The starting design is a 114-residue nanobody directed at a WYL domain-containing protein from Cryobacterium, possibly a single domain of it. Both chains are numbered sequentially, without an antibody numbering scheme.

Target: MSALEQATVDQVTVNLTYTAAEGQTTRREVEPMIFALTAGQWKLVAWCRLREGIRWFALTRIQRATVTRHPCTGHQIEEIGKPPTLAHSVHF

Starting nanobody: QVQLQESGGGLVQAGGSLRLSCAASGSIFVFPGMGWYRQAPGKQREFVAISMFFSTEYAGSVKGRFTISRDNAKNTVYLQMNSLEPEDTAVYYCNVKLLGNQYWGQGTQVTVSA

Modelled complex:
Amino acid sequence: MSALEQATVDQVTVNLTYTAAEGQTTRREVEPMIFALTAGQWKLVAWCRLREGIRWFALTRIQRATVTRHPCTGHQIEEIGKPPTLAHSVHF
Amino acid sequence: QVQLQESGGGLVQAGGSLRLSCAASGSIFVFPGMGWYRQAPGKQREFVAISMFFSTEYAGSVKGRFTISRDNAKNTVYLQMNSLEPEDTAVYYCNVKLLGNQYWGQGTQVTVSA
């Protein structure tokens, strides 16, 4: 966890091994942006290079996070938008 | 855009305590990193402490004596400085980090007399 926080501060990418709610586990390179609390669950808000878009990753479903030396491309905070439709509230 | 307001510096005798505060405005988001650096006369600016979302880190020279904390609702970071020594005398600078940018305060003087 502290490595993921440091990567977010340092703006380097992270390779996530992530298990979706449906049970599929995949690996993707993401550009971490911020952490947010939604409906009692902490999420990493990040640009996902695989999907080419902002995603909200549940911290409890991140199986592994490996910090890289690759710099983030500089996505802006304004791109984050609203949480996924199932969220009841957002706390940044 | 992001603005930082520091407070809490001053003169204190060795062994004493001070509490620094830094309030950030101009962003509705919680910063990934909020912390403190310091610069003594004739020396380079050095890292003191940082508060991230879930963890903190300290320079070795202040570990055990200084405690960093933050109030996310106020976008404010605090540095509680205990057991102060003359070597802690410096200008203390607030620093916040967001998406590859750093923002600095103007600094607050801390002077520790023998």

All structures and effects on binding described here come from computational prediction, and none has been measured.

The nanobody uses all three CDR loops. In CDR1, Phe29 lies against target Ile34 and Ile77, and Pro32 against target Thr8 and Val9. CDR2 surrounds target Glu5, which hydrogen bonds to the backbone of binder residues 53 to 55 and to the Ser55 side chain, while binder Phe54 reaches into a hydrophobic patch. In CDR3, Lys97 meets target Val9 and Leu99 meets target Ile77. This design is the first lead.

## Mutant 1: F53P+L99F

Binder Phe53 touches target Phe35 and bonds to Glu5 through its backbone. Binder Leu99 rests on target Met33, Gln76 and Ile77. Changing both brings a predicted gain, and the mutant becomes the current lead.

Pro53, lacking a backbone NH, gives up the bond but adds target Trp42. Phe99 extends its contacts to target Ile34, His75 and Ile80. The nanobody shifts, and its Phe31 forms a backbone bond with target Phe35. Broader hydrophobic contact may explain the gain, though neither change can be credited alone.

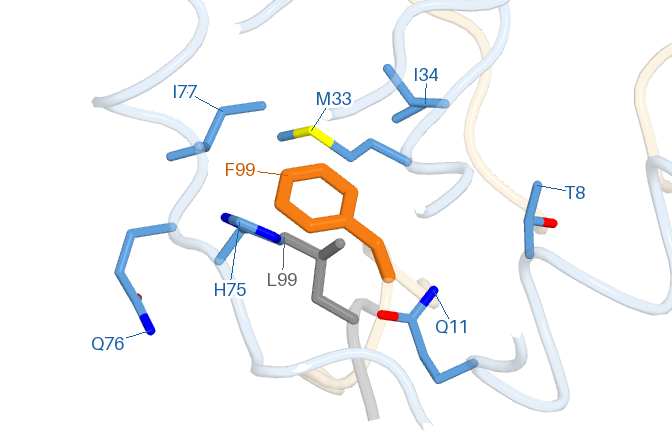
L99F near target Met33, Ile34 and Ile77, with the old side chain gray, the new one orange and target residues blue. Throughout, dashed lines are the polar contacts of just the one model drawn; some don't hold up in repeat predictions, and the text doesn't count them.

## Mutant 2: F54N+N101Y

Binder Phe54 nestles among target Glu5, Phe35, Trp42 and Leu59, and binder Asn101 bonds to the backbone of target His75. Predicted affinity decreases sharply, and the model cannot place the nanobody reliably. A small polar asparagine is probably a poor substitute for a ring in this hydrophobic patch, although Tyr101 may contribute.

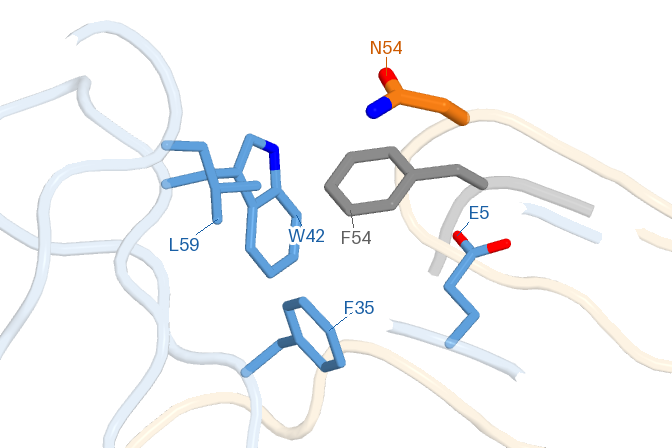
F54N with target Glu5, Phe35, Trp42 and Leu59.

## Mutant 3: F31Y+F99Y

Each change adds a hydroxyl. Besides its backbone bond, binder Phe31 touches target Ala36, Leu37 and Trp42, while Phe99 covers the surface around target Ile77. The pair is predicted to be harmful, and the binding mode becomes uncertain. Either hydroxyl might be buried without a hydrogen bond partner.

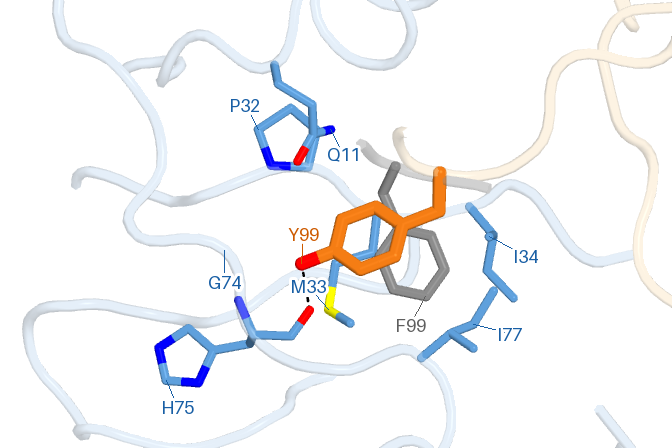
F99Y near target Met33, His75 and Ile77.

## Mutant 4: P32N+F99G

Binder Pro32 now touches target Ile34, and Phe99 lies between target Met33 and Ile80. Replacing them is predicted to be harmless, with no clear gain, so the current lead stays.

In a shifted pose, Asn32 and Gly99 both hydrogen bond to the backbone of target Met33, and binder Phe29 regains target Ile77. These contacts may offset the lost ring, which is evidently not essential.

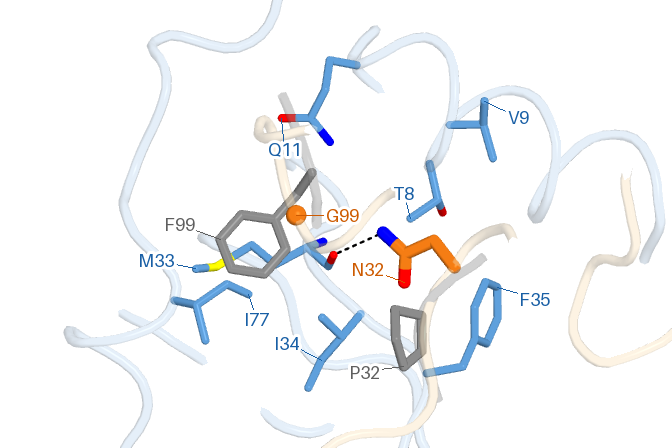
F99G and P32N near target Thr8, Met33 and Ile34.

## Mutant 5: P32I+N101L

Aliphatic side chains replace binder Pro32, beside target Ile34, and Asn101, bonded to target His75. The result is a large predicted loss with no dependable placement. Leucine cannot make the side-chain bond and isoleucine lacks proline's rigidity, so either could matter.

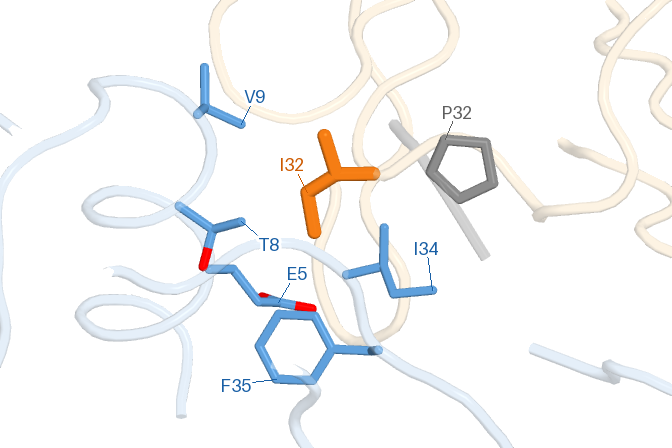
P32I near target Thr8, Val9, Ile34 and Phe35.

## Mutant 6: F31R+F99E

Charges replace the binder rings that contact target Leu37 and Trp42 (Phe31) and Met33 and Ile77 (Phe99). This mutant is expected to be a much weaker binder, and its position is unresolved. Stripping water from charged groups to set them against nonpolar surfaces is a likely cost.

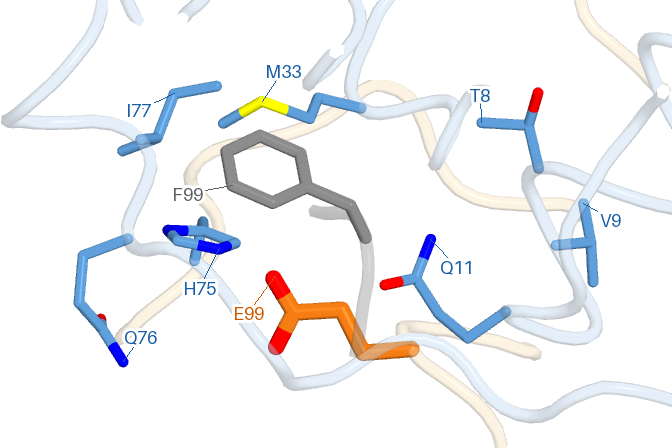
F99E near target Met33, Gln76 and Ile77.

## Mutant 7: P32I+I50T

Binder Pro32, next to target Ile34, is changed along with Ile50, which only grazes target Met1. The mutant underperforms in silico.

Ile32 reaches target Thr8, Val9 and Phe35, and Thr50 makes no lasting contact. The pose moves, and binder Phe31 loses its backbone bond. Both mutants with Ile32 fall behind, suggesting that its branched bulk disturbs CDR1.

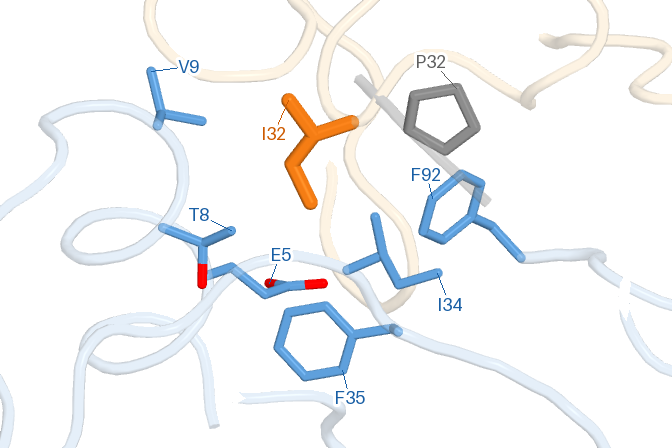
P32I with target Thr8, Val9, Ile34 and Phe35.

## Mutant 8: P53A+K97L

Binder Pro53 sits against target Phe35 and Trp42, and Lys97 against target Val9. These changes are predicted to be very harmful, leaving no trustworthy complex. Alanine may offer the two rings too little surface, or leucine may fit poorly where the long, flexible lysine lay.

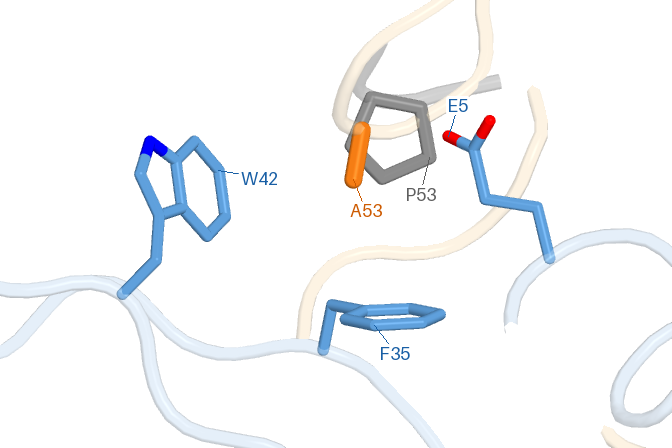
P53A with target Glu5, Phe35 and Trp42.

## Mutant 9: V30A+N101K

Binder Val30 contacts target Ile34, and Asn101 holds the backbone of target His75. Predicted affinity decreases.

Ala30 keeps its contact, but Lys101 merely brushes target Gln76, and binder Phe99 loses target Ile80. A looser CDR3 is one possible cause, and the smaller side chain at 30 is another.

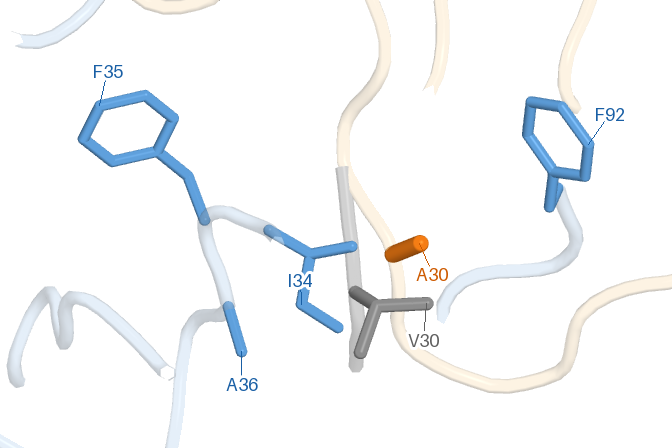
V30A near target Ile34, Phe35 and Ala36.

## Mutant 10: F31P+N101R

Both binder residues bond to the target's backbone, Phe31 at Phe35 and Asn101 at His75. Predicted affinity is essentially unchanged, and the current lead is kept.

Neither new residue holds a steady contact. The nanobody resettles with its Phe29 against target Ile34, Ile77 and Phe92, which may compensate. Neither hydrogen bond appears indispensable.

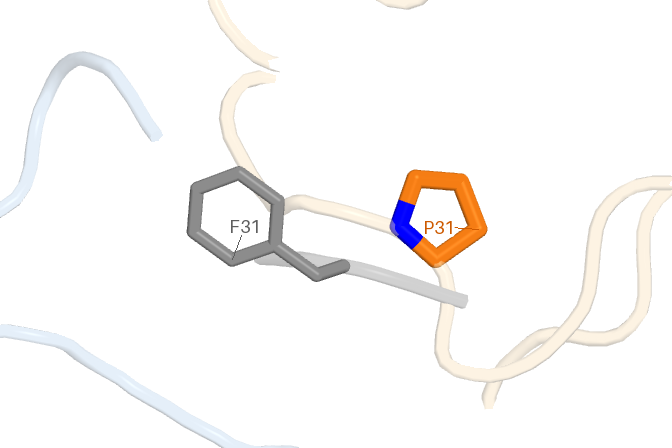
F31P, with the old binder laid onto the new pose and no target residue close enough to draw.

## Mutant 11: F31Y+F99W

Binder Phe31, by target Leu37, becomes tyrosine, and Phe99, by target Ile77, becomes tryptophan. A large predicted loss follows, with no convincing placement. Mutant 3 shares Tyr31 and loses less, so the bulkier indole seems to suit position 99 less than tyrosine does.

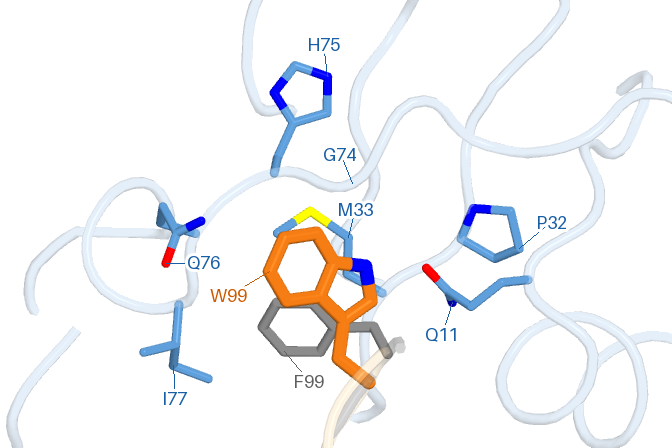
F99W near target Met33, His75, Gln76 and Ile77.

## Mutant 12: P53V+S55T

Binder Pro53 touches target Phe35 and Trp42, while Ser55 touches target Met1 and bonds to Glu5. The mutant outperforms in silico and becomes the current lead.

Val53 keeps both aromatic contacts and restores a backbone bond to target Glu5. Thr55 bonds to Glu5 through both backbone and side chain, and touches target Ser2. This fuller set of bonds around the carboxylate plausibly explains the gain. The pose also shifts, trading binder Phe31's backbone bond for one between binder Val30 and target Phe92.

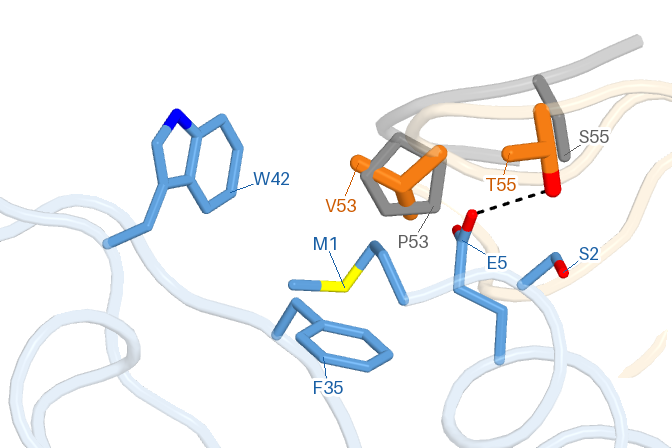
P53V and S55T with target Ser2, Glu5, Phe35 and Trp42.

## Mutant 13: I50V+G100D

Binder Ile50 and Gly100 make only glancing contact, with target Val9 and Gln11 respectively. Changing them is predicted to be strongly harmful, and no reliable pose emerges. Such light contacts explain little, but CDR3 may need glycine's flexibility or lack room for an aspartate.

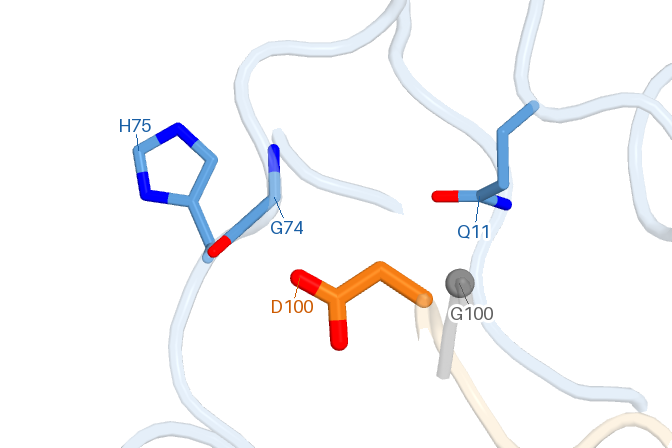
G100D laid onto the earlier design's pose, near target Gln11, Gly74 and His75.

## Mutant 14: F54K+K97M

Binder Phe54 occupies the patch formed by target Phe35, Trp42 and Leu59, and Lys97 lies on target Val9. Predicted affinity decreases steeply, and the model settles on no clear arrangement. Lysine could in principle pair with target Glu5, but probably cannot replace the ring's hydrophobic contacts. The effect of Met97 is not separable.

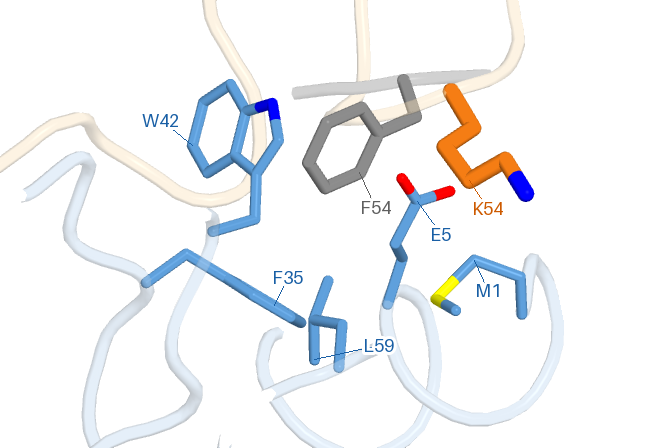
F54K with target Glu5, Phe35, Trp42 and Leu59.

## Mutant 15: M52K+E57T

Binder Met52 lies along target Glu5 and Val9, and Glu57 skims target Ser2 and Gln6. This mutant is expected to be a weaker binder.

Lys52 keeps methionine's contacts and adds a hydrogen bond to target Gln6, while Thr57 has no stable partner. CDR1 rearranges, with binder Ile28 engaging target Leu37 and Val30 releasing target Phe92. The contacts do not clearly explain the loss, and an extra bond is no guarantee of a gain.

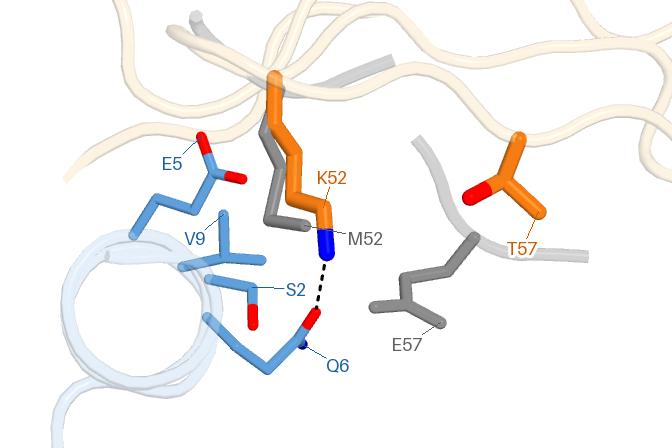
M52K and E57T with target Ser2, Glu5, Gln6 and Val9.

## Mutant 16: M52I+L98F

Binder Met52, against target Glu5 and Val9, is changed together with Leu98, at the fringe of target Ile34. The predicted loss is large and the placement doubtful. Both changes stay hydrophobic, so shape is the likelier problem, whether isoleucine's branch or phenylalanine's bulk.

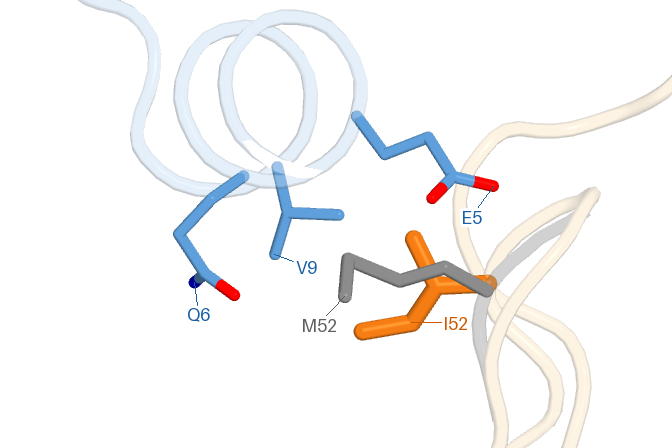
M52I with target Glu5, Gln6 and Val9.

## Mutant 17: V30S+F54H

Binder Val30 touches target Phe92 and bonds to its backbone, while Phe54 sits against target Phe35, Trp42 and Leu59. The mutant underperforms badly in silico, without a credible pose. Histidine keeps a ring but is smaller and more polar, and serine also gives up nonpolar surface.

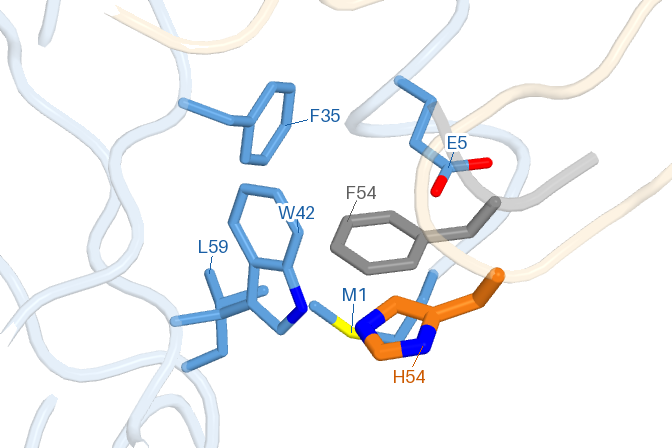
F54H with target Glu5, Phe35, Trp42 and Leu59.

## Mutant 18: V30I+F99G

Binder Val30, paired with target Phe92, gains a carbon, and Phe99, on target Ile34, Ile77 and Ile80, loses its side chain. The combination is predicted to be helpful and becomes the current lead.

Ile30 now contacts target Trp42. The backbones of Gly99 and Gly100 both bond to target Gln11, and binder Leu98 settles on target Ile77. Removing the ring may let CDR3 approach more closely. Gly99 brought no gain in mutant 4, so its value may depend on the surrounding changes.

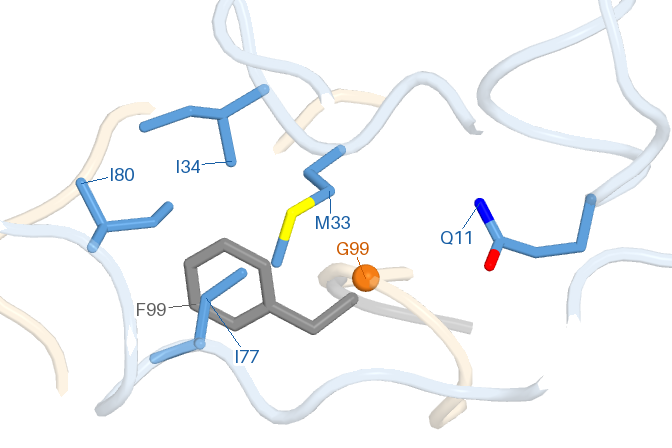
F99G near target Gln11, Ile34, Ile77 and Ile80.

## Mutant 19: F54L+T55H

Both binder residues bond to target Glu5, and Phe54 also contacts target Phe35, Trp42 and Leu59. Predicted affinity decreases greatly, and the complex is no longer well defined. Leucine may fill the patch less well than a flat ring, and histidine may be unable to mimic threonine's hydroxyl bond.

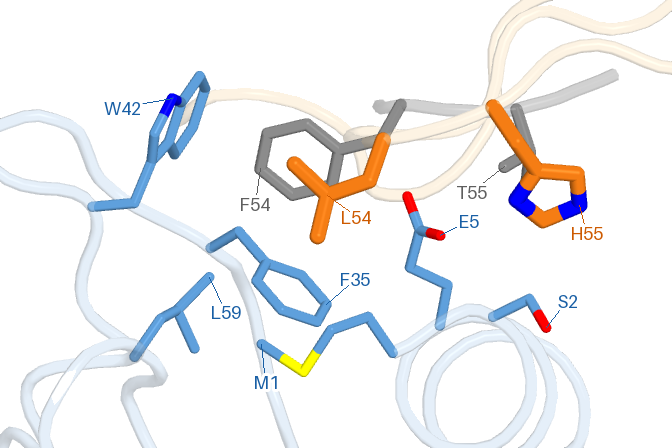
F54L and T55H with target Glu5, Phe35, Trp42 and Leu59.

## The final design

Mutant 18 is the best overall. It differs from the start by V30I+F53V+S55T+L99G, has a confidently modelled interface and is expected to be a much stronger binder.

Final nanobody: QVQLQESGGGLVQAGGSLRLSCAASGSIFIFPGMGWYRQAPGKQREFVAISMVFTTEYAGSVKGRFTISRDNAKNTVYLQMNSLEPEDTAVYYCNVKLGGNQYWGQGTQVTVSA

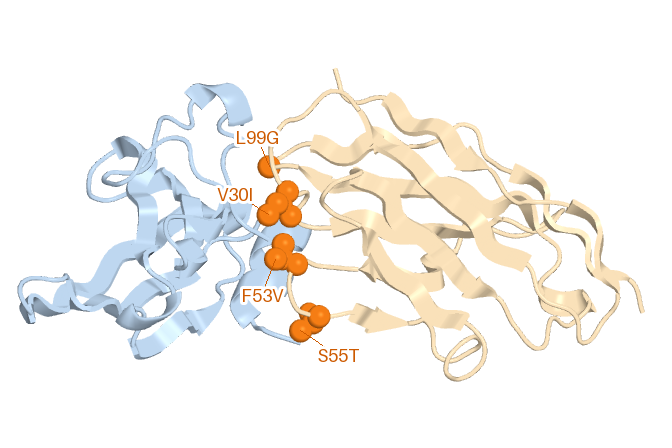
The final complex, with the target pale blue, the binder pale orange and side chains that differ from the start as orange spheres.

## What the target wants

The predictions favor a CDR2 that surrounds target Glu5 with backbone bonds from binder positions 53 to 55, plus a small hydroxyl side chain at 55. Valine suits position 53, keeping its NH free while touching target Phe35 and Trp42. Phenylalanine is favored at 54, against those rings and Leu59. Every replacement there comes with a large predicted loss, though always alongside a second change.

Around this core, the predictions favor hydrophobic contact from binder Phe29, Ile30, Pro32 and Leu98 to target Ile34, Trp42, Ile77 and Ile80, with binder Met52 and Lys97 retained over target Val9. At binder positions 99 and 100, glycines let the backbone bond to target Gln11, although phenylalanine also serves at 99.

Because changes were tested in pairs, the cautions are tentative. The predictions argue against polar or smaller residues at binder position 54, isoleucine at 32, tyrosine or arginine at 31, tyrosine, tryptophan or glutamate at 99, and aspartate at 100.